A minibinder against a Stenotrophomonas HEAT repeat protein

A tryptophan sits on a helix of a HEAT repeat domain-containing protein from Stenotrophomonas, one turn from a tyrosine and among many acidic side chains. This surface is the site for a 68-residue minibinder. Every structure and outcome described here is a computed prediction, with no laboratory measurement behind it.

The target, which may be one domain of the protein: MDTPPFDALLGYLGQSEDHTWTQYICEHVAKGVLRRFEAHDWQRLQKMIAAQPAFWQQRCTDALGECMKPEALPLLFSQLHSSDDDSRILAAYHLQWMEVPVGPEVVDVLREILSRIPAAERAEYQEITQLLERALAAG

The starting binder: MLTEEEEKTAFRIEFALKRVYRLERKNGSDNFFEALAKELSGIGDLTPDQVEYFYRLAITEYEFPRAA

In silico complex, binder last:
């Protein structure tokens, strides 16, 4: 019997940081679970993702970036504004690797994300800088 | 339960691994292990033992999803 896809998502994301999460699990969630989402599943996720704990937002954002569904894009853009800095970084990472068109509307938030990263660590986050450069060039 | 510092280090390592996986998809597998070693070494806070540990962990995760 197939688990409803939203319930499957909840099971894989887990109840705590201690629940296993790997790149393999992330890709399975993206391709095996999120691709089964119907309109009401996407609407439910849109309403709840920002209120979730940091680990949940991070795992969910990762799966959204791997799923290649157009419904994931608004969630990825909204995660640029997450209260969790690591979720914001992951959203920018995925938007850059997906080569999503971006414009001036994301410049301020990308600068804010970079400003919160210690200067010594910023070189580790080249995808964010690259995304910002594309957003600036488009304007 | 991880300390705040341990959580930050784990995220930086996971983020580096994500780049390596994306490079592998874009460029093929030819440079996967060299790219992995380069990215982990670029995290200046890691000891050689930590680099070795995370290198082996990433190889295991990389190889298990592809096992026949």
């Amino acid at each position: 019997m197939d688990t409803p896809p939203f319930d499957a998502l909840l099971g894989y994301l887990g109840q705590s940081e201690d629940h296993t999460w790997t790149q393999y699990i992330c890709e399975h969630v993206a391709k095996g679970v999120l691709r089964r989402f119907e309109a009401h599943d996407w609407q439910r996720l849109q309403k709840m993702i920002a209120a979730q704990p940091a680990f949940w937002q991070q795992r969910c954002t990762d799966a959204l970036g791997e799923c290649m569904k157009p419904e994931a894009l608004p969630l990825l853009f909204s995660q640029l504004h997450s209260s969790d800095d690591d979720s914001r970084i992951l959203a920018a990472y995925h938007l850059q690797w997906m080569e999503v068109p971006v414009g001036p509307e994301v410049v301020d938030v990308l600068r804010e994300i970079l400003s919160r990263i210690p200067a010594a660590e910023r070189a580790e986050y080249q995808e964010i800088t690259q995304l910002l450069e594309r957003a600036l060039a488009a304007g | 339960m991880l300390t705040e510092e341990e959580e930050k280090t784990a995220f930086r390592i996971e983020f580096a691994l994500k780049r390596v996986y994306r490079l592998e998809r874009k460029n093929g597998s030819d440079n996967f292990f060299e790219a992995l070693a380069k990215e982990l070494s670029g995290i200046g806070d890691l000891t050689p033992d930590q680099v070795e540990y995370f290198y082996r962990l990433a190889i295991t995760e990389y190889e298990f999803p592809r096992a026949a």

At the start, the binder's first helix lays Phe11 and Phe15 against a patch formed by the target's Ile89, Leu90, Tyr93 and Tyr125. Binder Arg12, Lys18, Arg19, Arg22 and Arg25 pair with surrounding carboxylates, and the third helix touches target Tyr24. All substitutions are in the binder, and each mutant is made from, and compared with, the best design so far.

Carrying Phe11 to Pro, Arg12 to His, Arg22 to Gln and Glu61 to Gln, the binder is predicted to bind far worse. No reliable pose emerges. Proline removes a ring that rested on target Ile89 and Leu90 and probably disturbs the helix, while both arginines had formed salt bridges. Any of these losses could contribute.

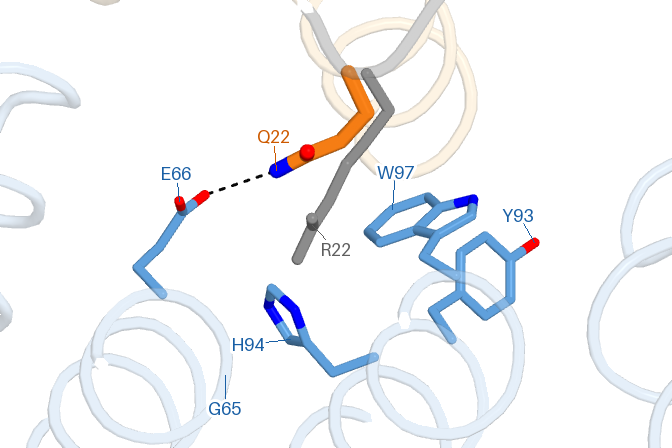
Arg22 to Gln near target Glu66, Tyr93, His94 and Trp97, with the old side chain gray, the new one orange and target residues blue. Each close-up shows one of several predicted models, with close polar atoms joined by dashes; the text follows the consensus of the predictions, so the two can differ.

For the variant with Leu17 to Lys, Gly44 to Lys and Pro65 to Val, the predicted affinity improves greatly, and all three are kept. Val65 rests on target Tyr24 as proline did, Lys44 grazes target Glu124, and Lys17 finds no lasting partner. Arg22 even loses its salt bridge to target Glu66. The contacts do not explain the gain, though added positive charge may suit this acidic surface.

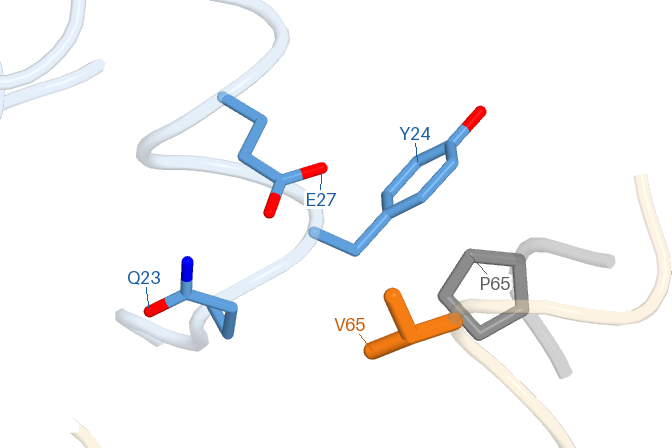
Pro65 to Val beside target Gln23, Tyr24 and Glu27.

Together, Glu7 to Met, Lys8 to Ala, Arg19 to Lys and Arg66 to Val push predicted binding sharply downward. The binder's placement becomes uncertain. Arg19 had linked target Tyr93, Glu124 and Glu127, and lysine, though still positive, offers fewer hydrogen bond donors. Valine also cannot replace the salt bridge from Arg66 to target Glu27.

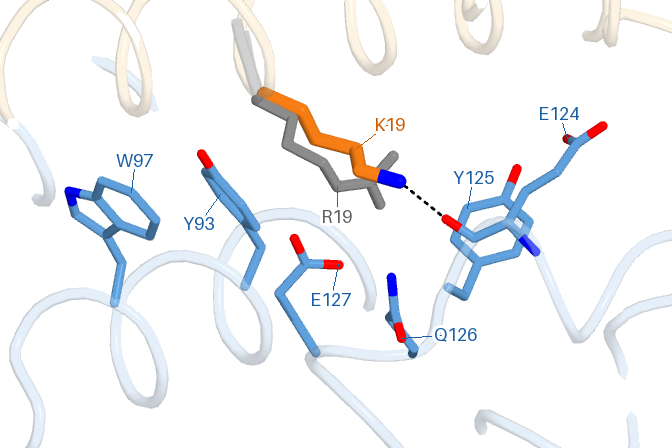
Arg19 to Lys among target Tyr93, Glu124, Gln126 and Glu127.

With Arg22 to Gln, Glu61 to Tyr and Arg66 to Glu, the binder is expected to bind far worse, and it finds no dependable pose. Arg22 had lain against target Tyr93 and Trp97, and Glu61 had hydrogen bonded to the backbone of target Gln23. The charge reversal at position 66 may also turn attraction to target Glu27 into repulsion.

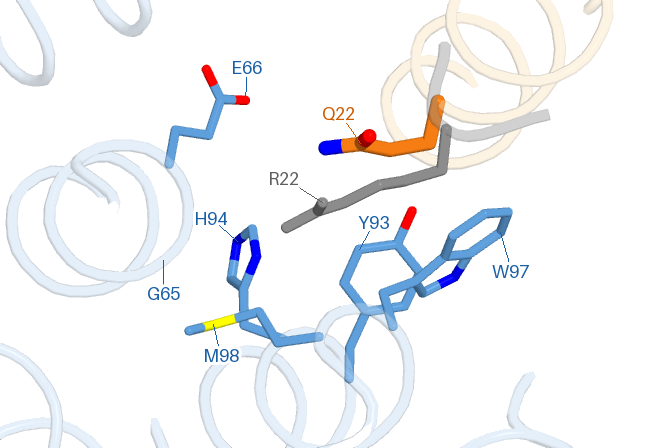
Arg22 to Gln beside target Gly65, Tyr93, His94 and Trp97.

For the mutant with Arg12 to His, Phe15 to Met and Phe64 to Tyr, the computed affinity declines. The pose shifts. His12 hydrogen bonds to target Glu124 but lacks arginine's salt bridges to it and Glu121. Met15 leaves target Ile89 and Tyr125 for Leu90 while keeping Tyr93, and Tyr64 still meets target Tyr24. Weaker charge pairing or altered packing could be responsible.

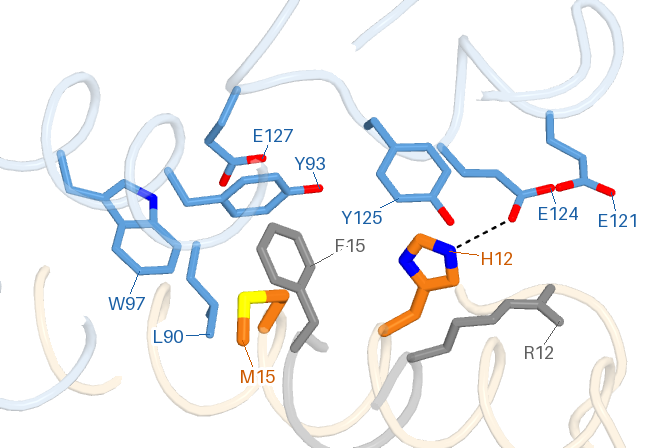
Phe15 to Met and Arg12 to His near target Leu90, Tyr93, Glu121, Glu124 and Tyr125.

Combining Lys18 to Pro, Arg19 to Leu, Ile43 to Leu and Glu61 to Arg drives modelled binding steeply downward. The binder docks differently. Pro18 touches target Tyr93 but has no salt bridge to Asp62, Leu19 loses all of arginine's partners, and Arg61 only brushes target Met68. A proline within the contact helix probably compounds these polar losses.

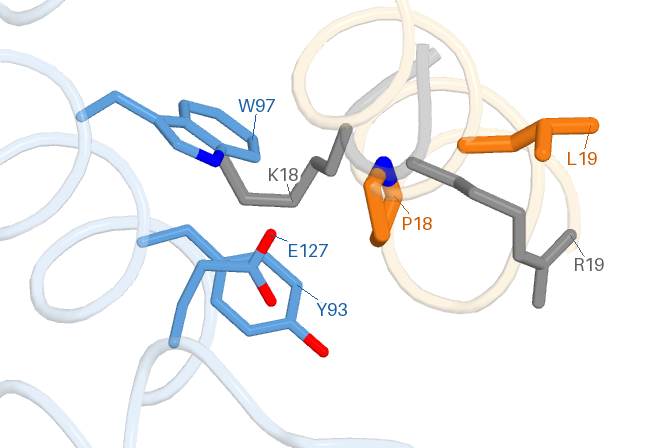
Lys18 to Pro and Arg19 to Leu near target Tyr93, Trp97 and Glu127, with the old binder laid onto the new pose.

Carrying Arg22 to Gln alone, the binder is predicted to bind far worse. Glutamine still lies against target Tyr93 and Trp97, but the hydrogen bonds to target His94 and the Gly65 backbone disappear. With these neighbors, including binder Lys18, the position seems to need arginine's reach or charge.

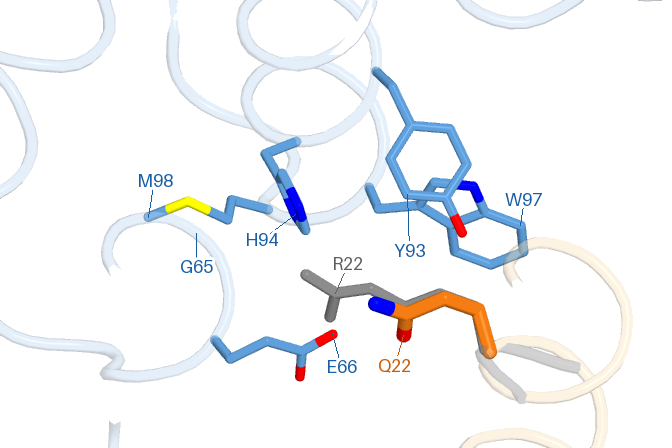
Arg22 to Gln among target Gly65, Glu66, Tyr93, His94 and Trp97.

For the variant with Lys8 to Ser, Tyr21 to Phe, Ile43 to Val and Ala58 to Gly, the expected affinity falls steeply. No trustworthy pose remains. Only Tyr21 had made a firm contact, with target Gln23, so the contacts explain little. Glycine in the third helix may loosen the fold.

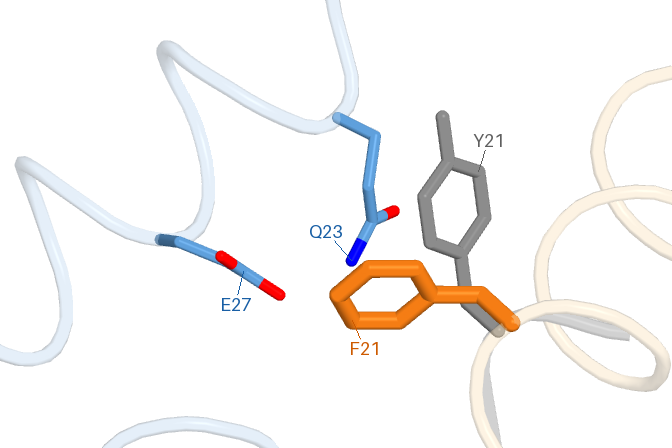
Tyr21 to Phe near target Gln23 and Glu27.

As a set, Arg12 to Trp, Lys18 to Met, Lys44 to Gln and Asp45 to Gly push predicted binding far downward, leaving the pose unresolved. Arg12 had paired with target Glu121 and Glu124, and Lys18 with target Asp62. Losing these charges, or fitting a bulky indole at position 12, may outweigh any relief from removing Asp45 near target Glu121.

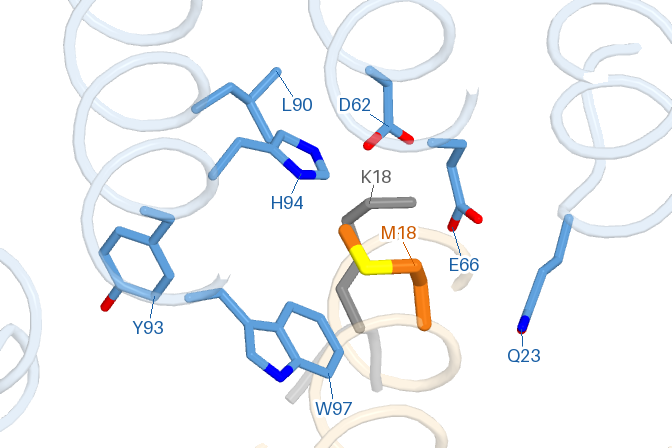
Lys18 to Met among target Gln23, Asp62, Leu90 and Tyr93.

With Phe15 to Tyr, Arg19 to Met, Arg22 to Leu and Lys44 to Thr, the binder is computed to bind far worse. It has no convincing placement. Methionine and leucine cannot reproduce the arginines' side-chain hydrogen bonds, and tyrosine brings a hydroxyl toward the patch around target Ile89. Their separate effects are unknown.

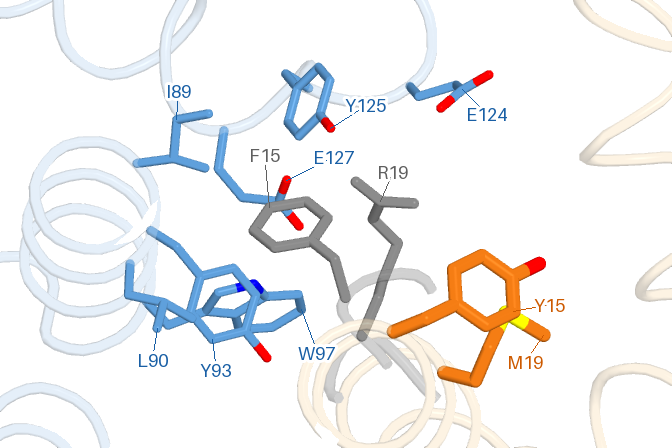
Phe15 to Tyr and Arg19 to Met near target Ile89, Tyr93, Tyr125 and Glu127, with the variant laid onto the earlier design's pose.

For the Phe15 to Leu variant, the predicted affinity improves, and leucine is carried forward. It touches the same target residues as the ring did: Ile89, Tyr93 and Tyr125. Nearby, binder Lys18 moves from target Tyr93 to Trp97, Arg19 gains a hydrogen bond to target Tyr93, and Lys44 gains a backbone hydrogen bond with target Glu124. The smaller side chain may let the helix settle better while still filling the patch.

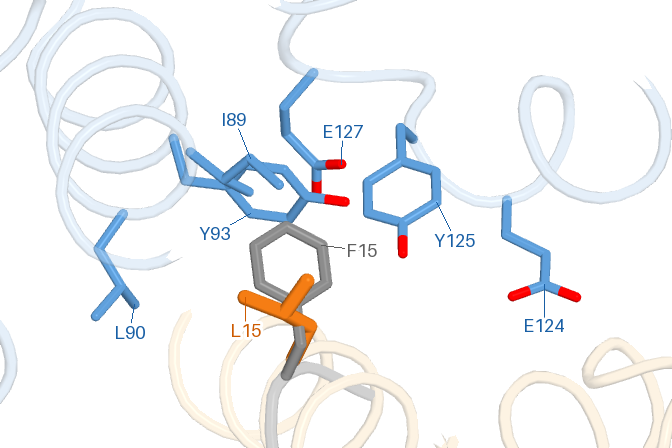
Phe15 to Leu against target Ile89, Tyr93 and Tyr125.

By itself, Glu61 to Gln pushes modelled binding downward. Glutamate had only skimmed target Thr22 and Gln23, and glutamine holds no lasting contact. The carboxylate may be the better acceptor for the target backbone here, but such light contact leaves the reason uncertain.

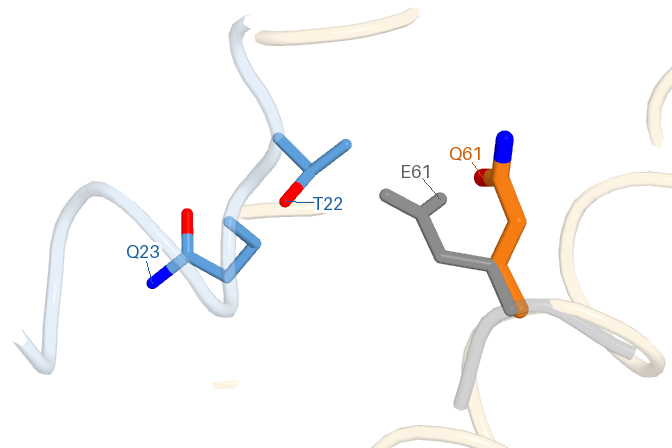
Glu61 to Gln near target Thr22 and Gln23.

Carrying Phe11 to Gln, Ile43 to Asn and Asp45 to Lys, the binder is expected to bind far worse, with no secure pose. Phe11 had covered target Asp86, Ile89 and Leu90, and a polar amide is probably a poor substitute on that largely nonpolar surface. Placing a positive charge near target Glu121 does not rescue the combination.

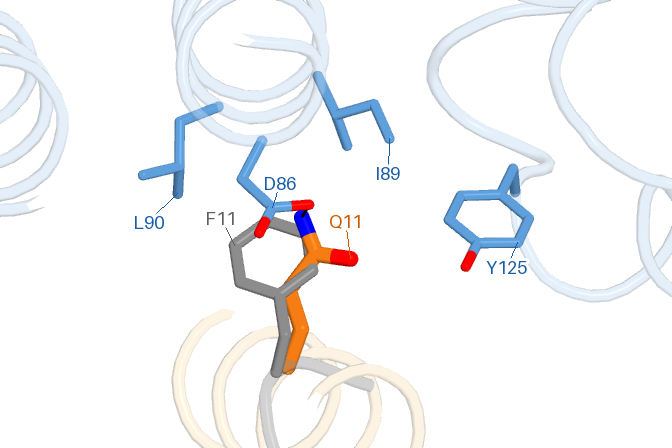
Phe11 to Gln near target Asp86, Ile89, Leu90 and Tyr125.

For the mutant with Glu7 to Lys, Lys18 to Leu, Arg22 to Gln and Val51 to Ile, the computed affinity improves, and all four are retained. Lys7 turns a like-charge encounter with target Glu17 into a salt bridge. Leu18 gives up lysine's salt bridges to target Asp62 and Glu66 and lies on target Tyr93 and His94. Gln22 hydrogen bonds to target Glu66 and stays on Trp97, which binder Leu23 now touches too. Ile51 makes no steady contact. Arg22 to Gln was costly alone, so its effect apparently depends on its neighbors or is outweighed here.

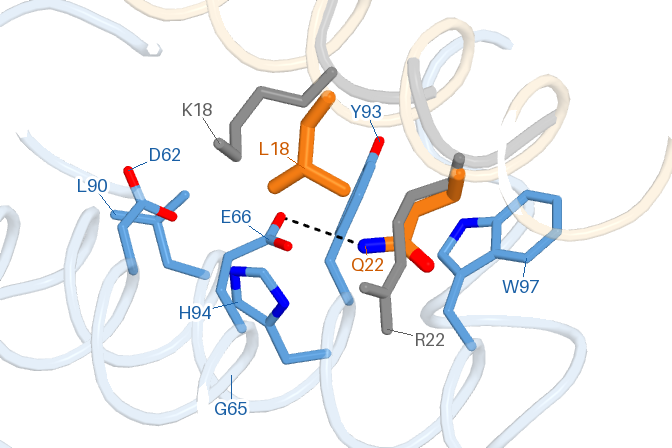
Lys18 to Leu and Arg22 to Gln among target Asp62, Glu66, Tyr93, His94 and Trp97.

Together, Leu18 to Lys, Tyr21 to Phe and Glu61 to Gln send predicted binding sharply downward. Lys18 regains its salt bridges, but Gln22 loses its hydrogen bond to target Glu66, and both Phe21 and Gln61 let go of target Gln23. Lysine may compete with Gln22 for the same carboxylate, although Glu61 to Gln was already unfavorable by itself.

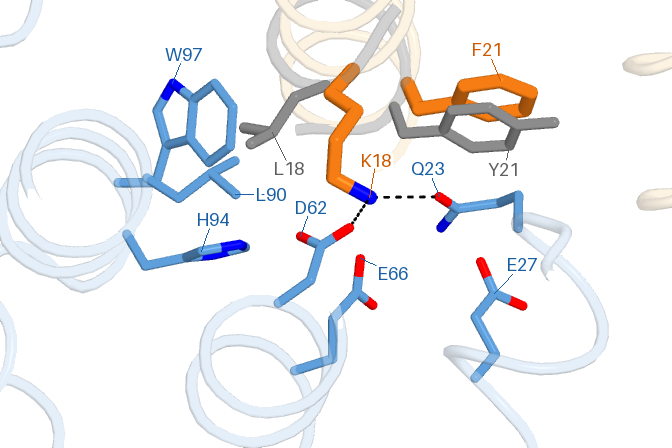
Leu18 to Lys and Tyr21 to Phe near target Gln23, Asp62, Glu66 and Trp97.

With Leu15 to Tyr, Ile43 to Tyr, Phe64 to Met and Arg66 to Asn, the binder is predicted to bind far worse. Tyr15 keeps leucine's partners and adds a hydrogen bond to target Glu127, while Tyr43 meets target Glu124. However, Asn66 loses the salt bridge to target Glu27, and the hydrogen bonds from Arg19 to target Tyr93 and Gln22 to target Glu66 vanish. The larger ring may nudge the helix out of place.

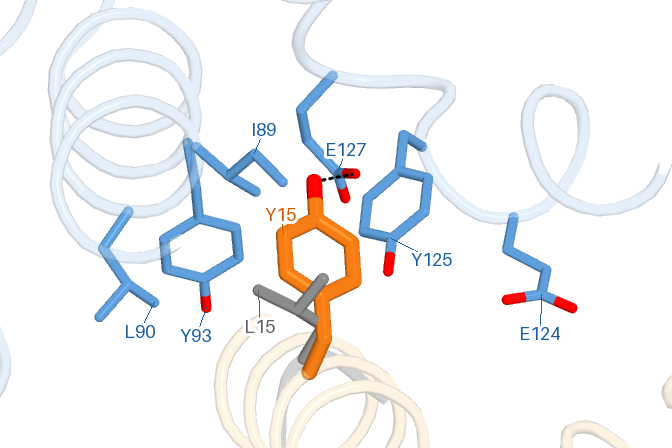
Leu15 to Tyr among target Ile89, Tyr93, Tyr125 and Glu127.

For the variant with Leu15 to Val, Tyr21 to Thr and Arg66 to Lys, the modelled affinity drops greatly. Val15 keeps target Tyr125 but no longer reaches Ile89 or Tyr93. Thr21 hardly meets target Gln23, and Lys66 does not hold target Glu27. Each replacement is shorter, which suggests that reach matters.

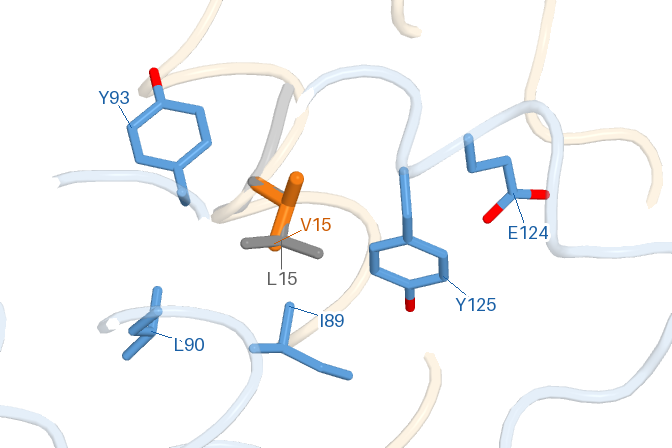
Leu15 to Val near target Ile89, Tyr93 and Tyr125.

In combination, Lys7 to Arg, Tyr21 to Ile and Leu23 to Ile push expected binding far downward. Arg7 fails to pair with target Glu17. The isoleucines keep the contacts with target Gln23 and Trp97, yet Gln22 parts from target Glu66, and Arg25 replaces Arg66 at target Glu27. Branching close to the backbone may suit this helix poorly.

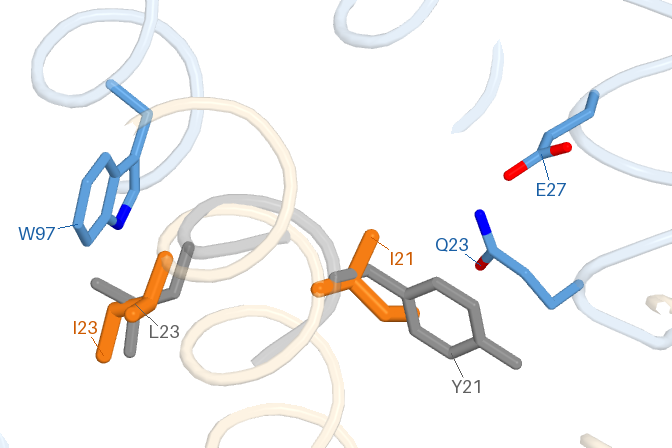
Tyr21 to Ile and Leu23 to Ile beside target Gln23, Glu27 and Trp97.

Carrying only Arg19 to Ile, the binder is computed to bind far worse, and no reliable pose is found. Arginine had hydrogen bonded to target Tyr93 and the Glu124 backbone while pairing with Glu127. Isoleucine can do none of this. Every mutant that replaces Arg19 fares much worse, which suggests that its long, charged side chain anchors the helix.

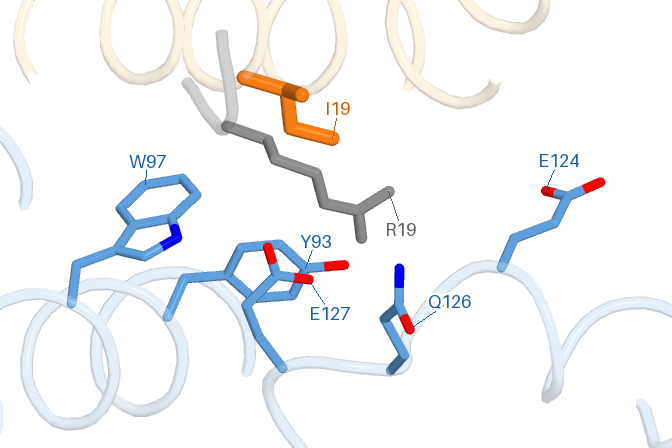
Arg19 to Ile among target Tyr93, Glu124, Gln126 and Glu127.

The best design overall combines Glu7 to Lys, Phe15 to Leu, Leu17 to Lys, Lys18 to Leu, Arg22 to Gln, Gly44 to Lys, Val51 to Ile and Pro65 to Val. It is predicted to bind far better than the starting binder, with a confidently modelled interface.

Its sequence: MLTEEEKKTAFRIELAKLRVYQLERKNGSDNFFEALAKELSGIKDLTPDQIEYFYRLAITEYEFVRAA

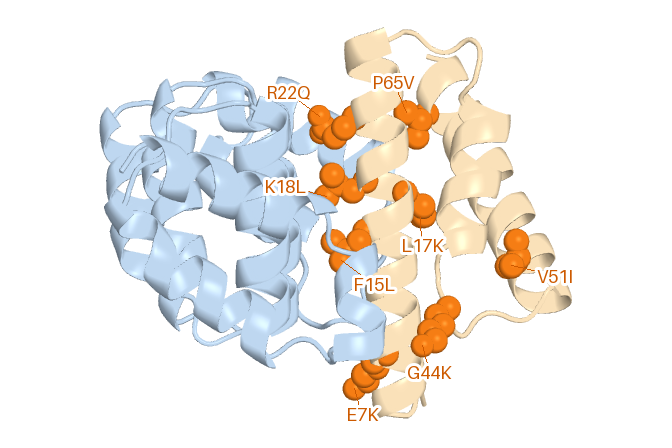
The final complex, with the target pale blue, the binder pale orange and side chains that differ from the start as orange spheres.

Against this target, the predictions favor a helix with a nonpolar face and charged edges. Binder Phe11 covers target Ile89 and Leu90, and position 15 prefers leucine to phenylalanine against target Ile89, Tyr93 and Tyr125. Leu18 and Gln22 serve together along target Tyr93, His94, Trp97 and Glu66, whereas position 22 prefers arginine when lysine occupies position 18. Arg19, at target Glu127, is the best-supported polar anchor, and Glu61 is preferred to glutamine beside target Gln23.

Evidence from combined substitutions also favors Lys7 at target Glu17, Arg12 at target Glu121 and Glu124, Tyr21 on target Gln23, and Arg66 at target Glu27. The predictions argue against proline in the contact helix, a polar residue at position 11, tyrosine or valine at position 15, and removing the arginines at positions 12, 19 and 66.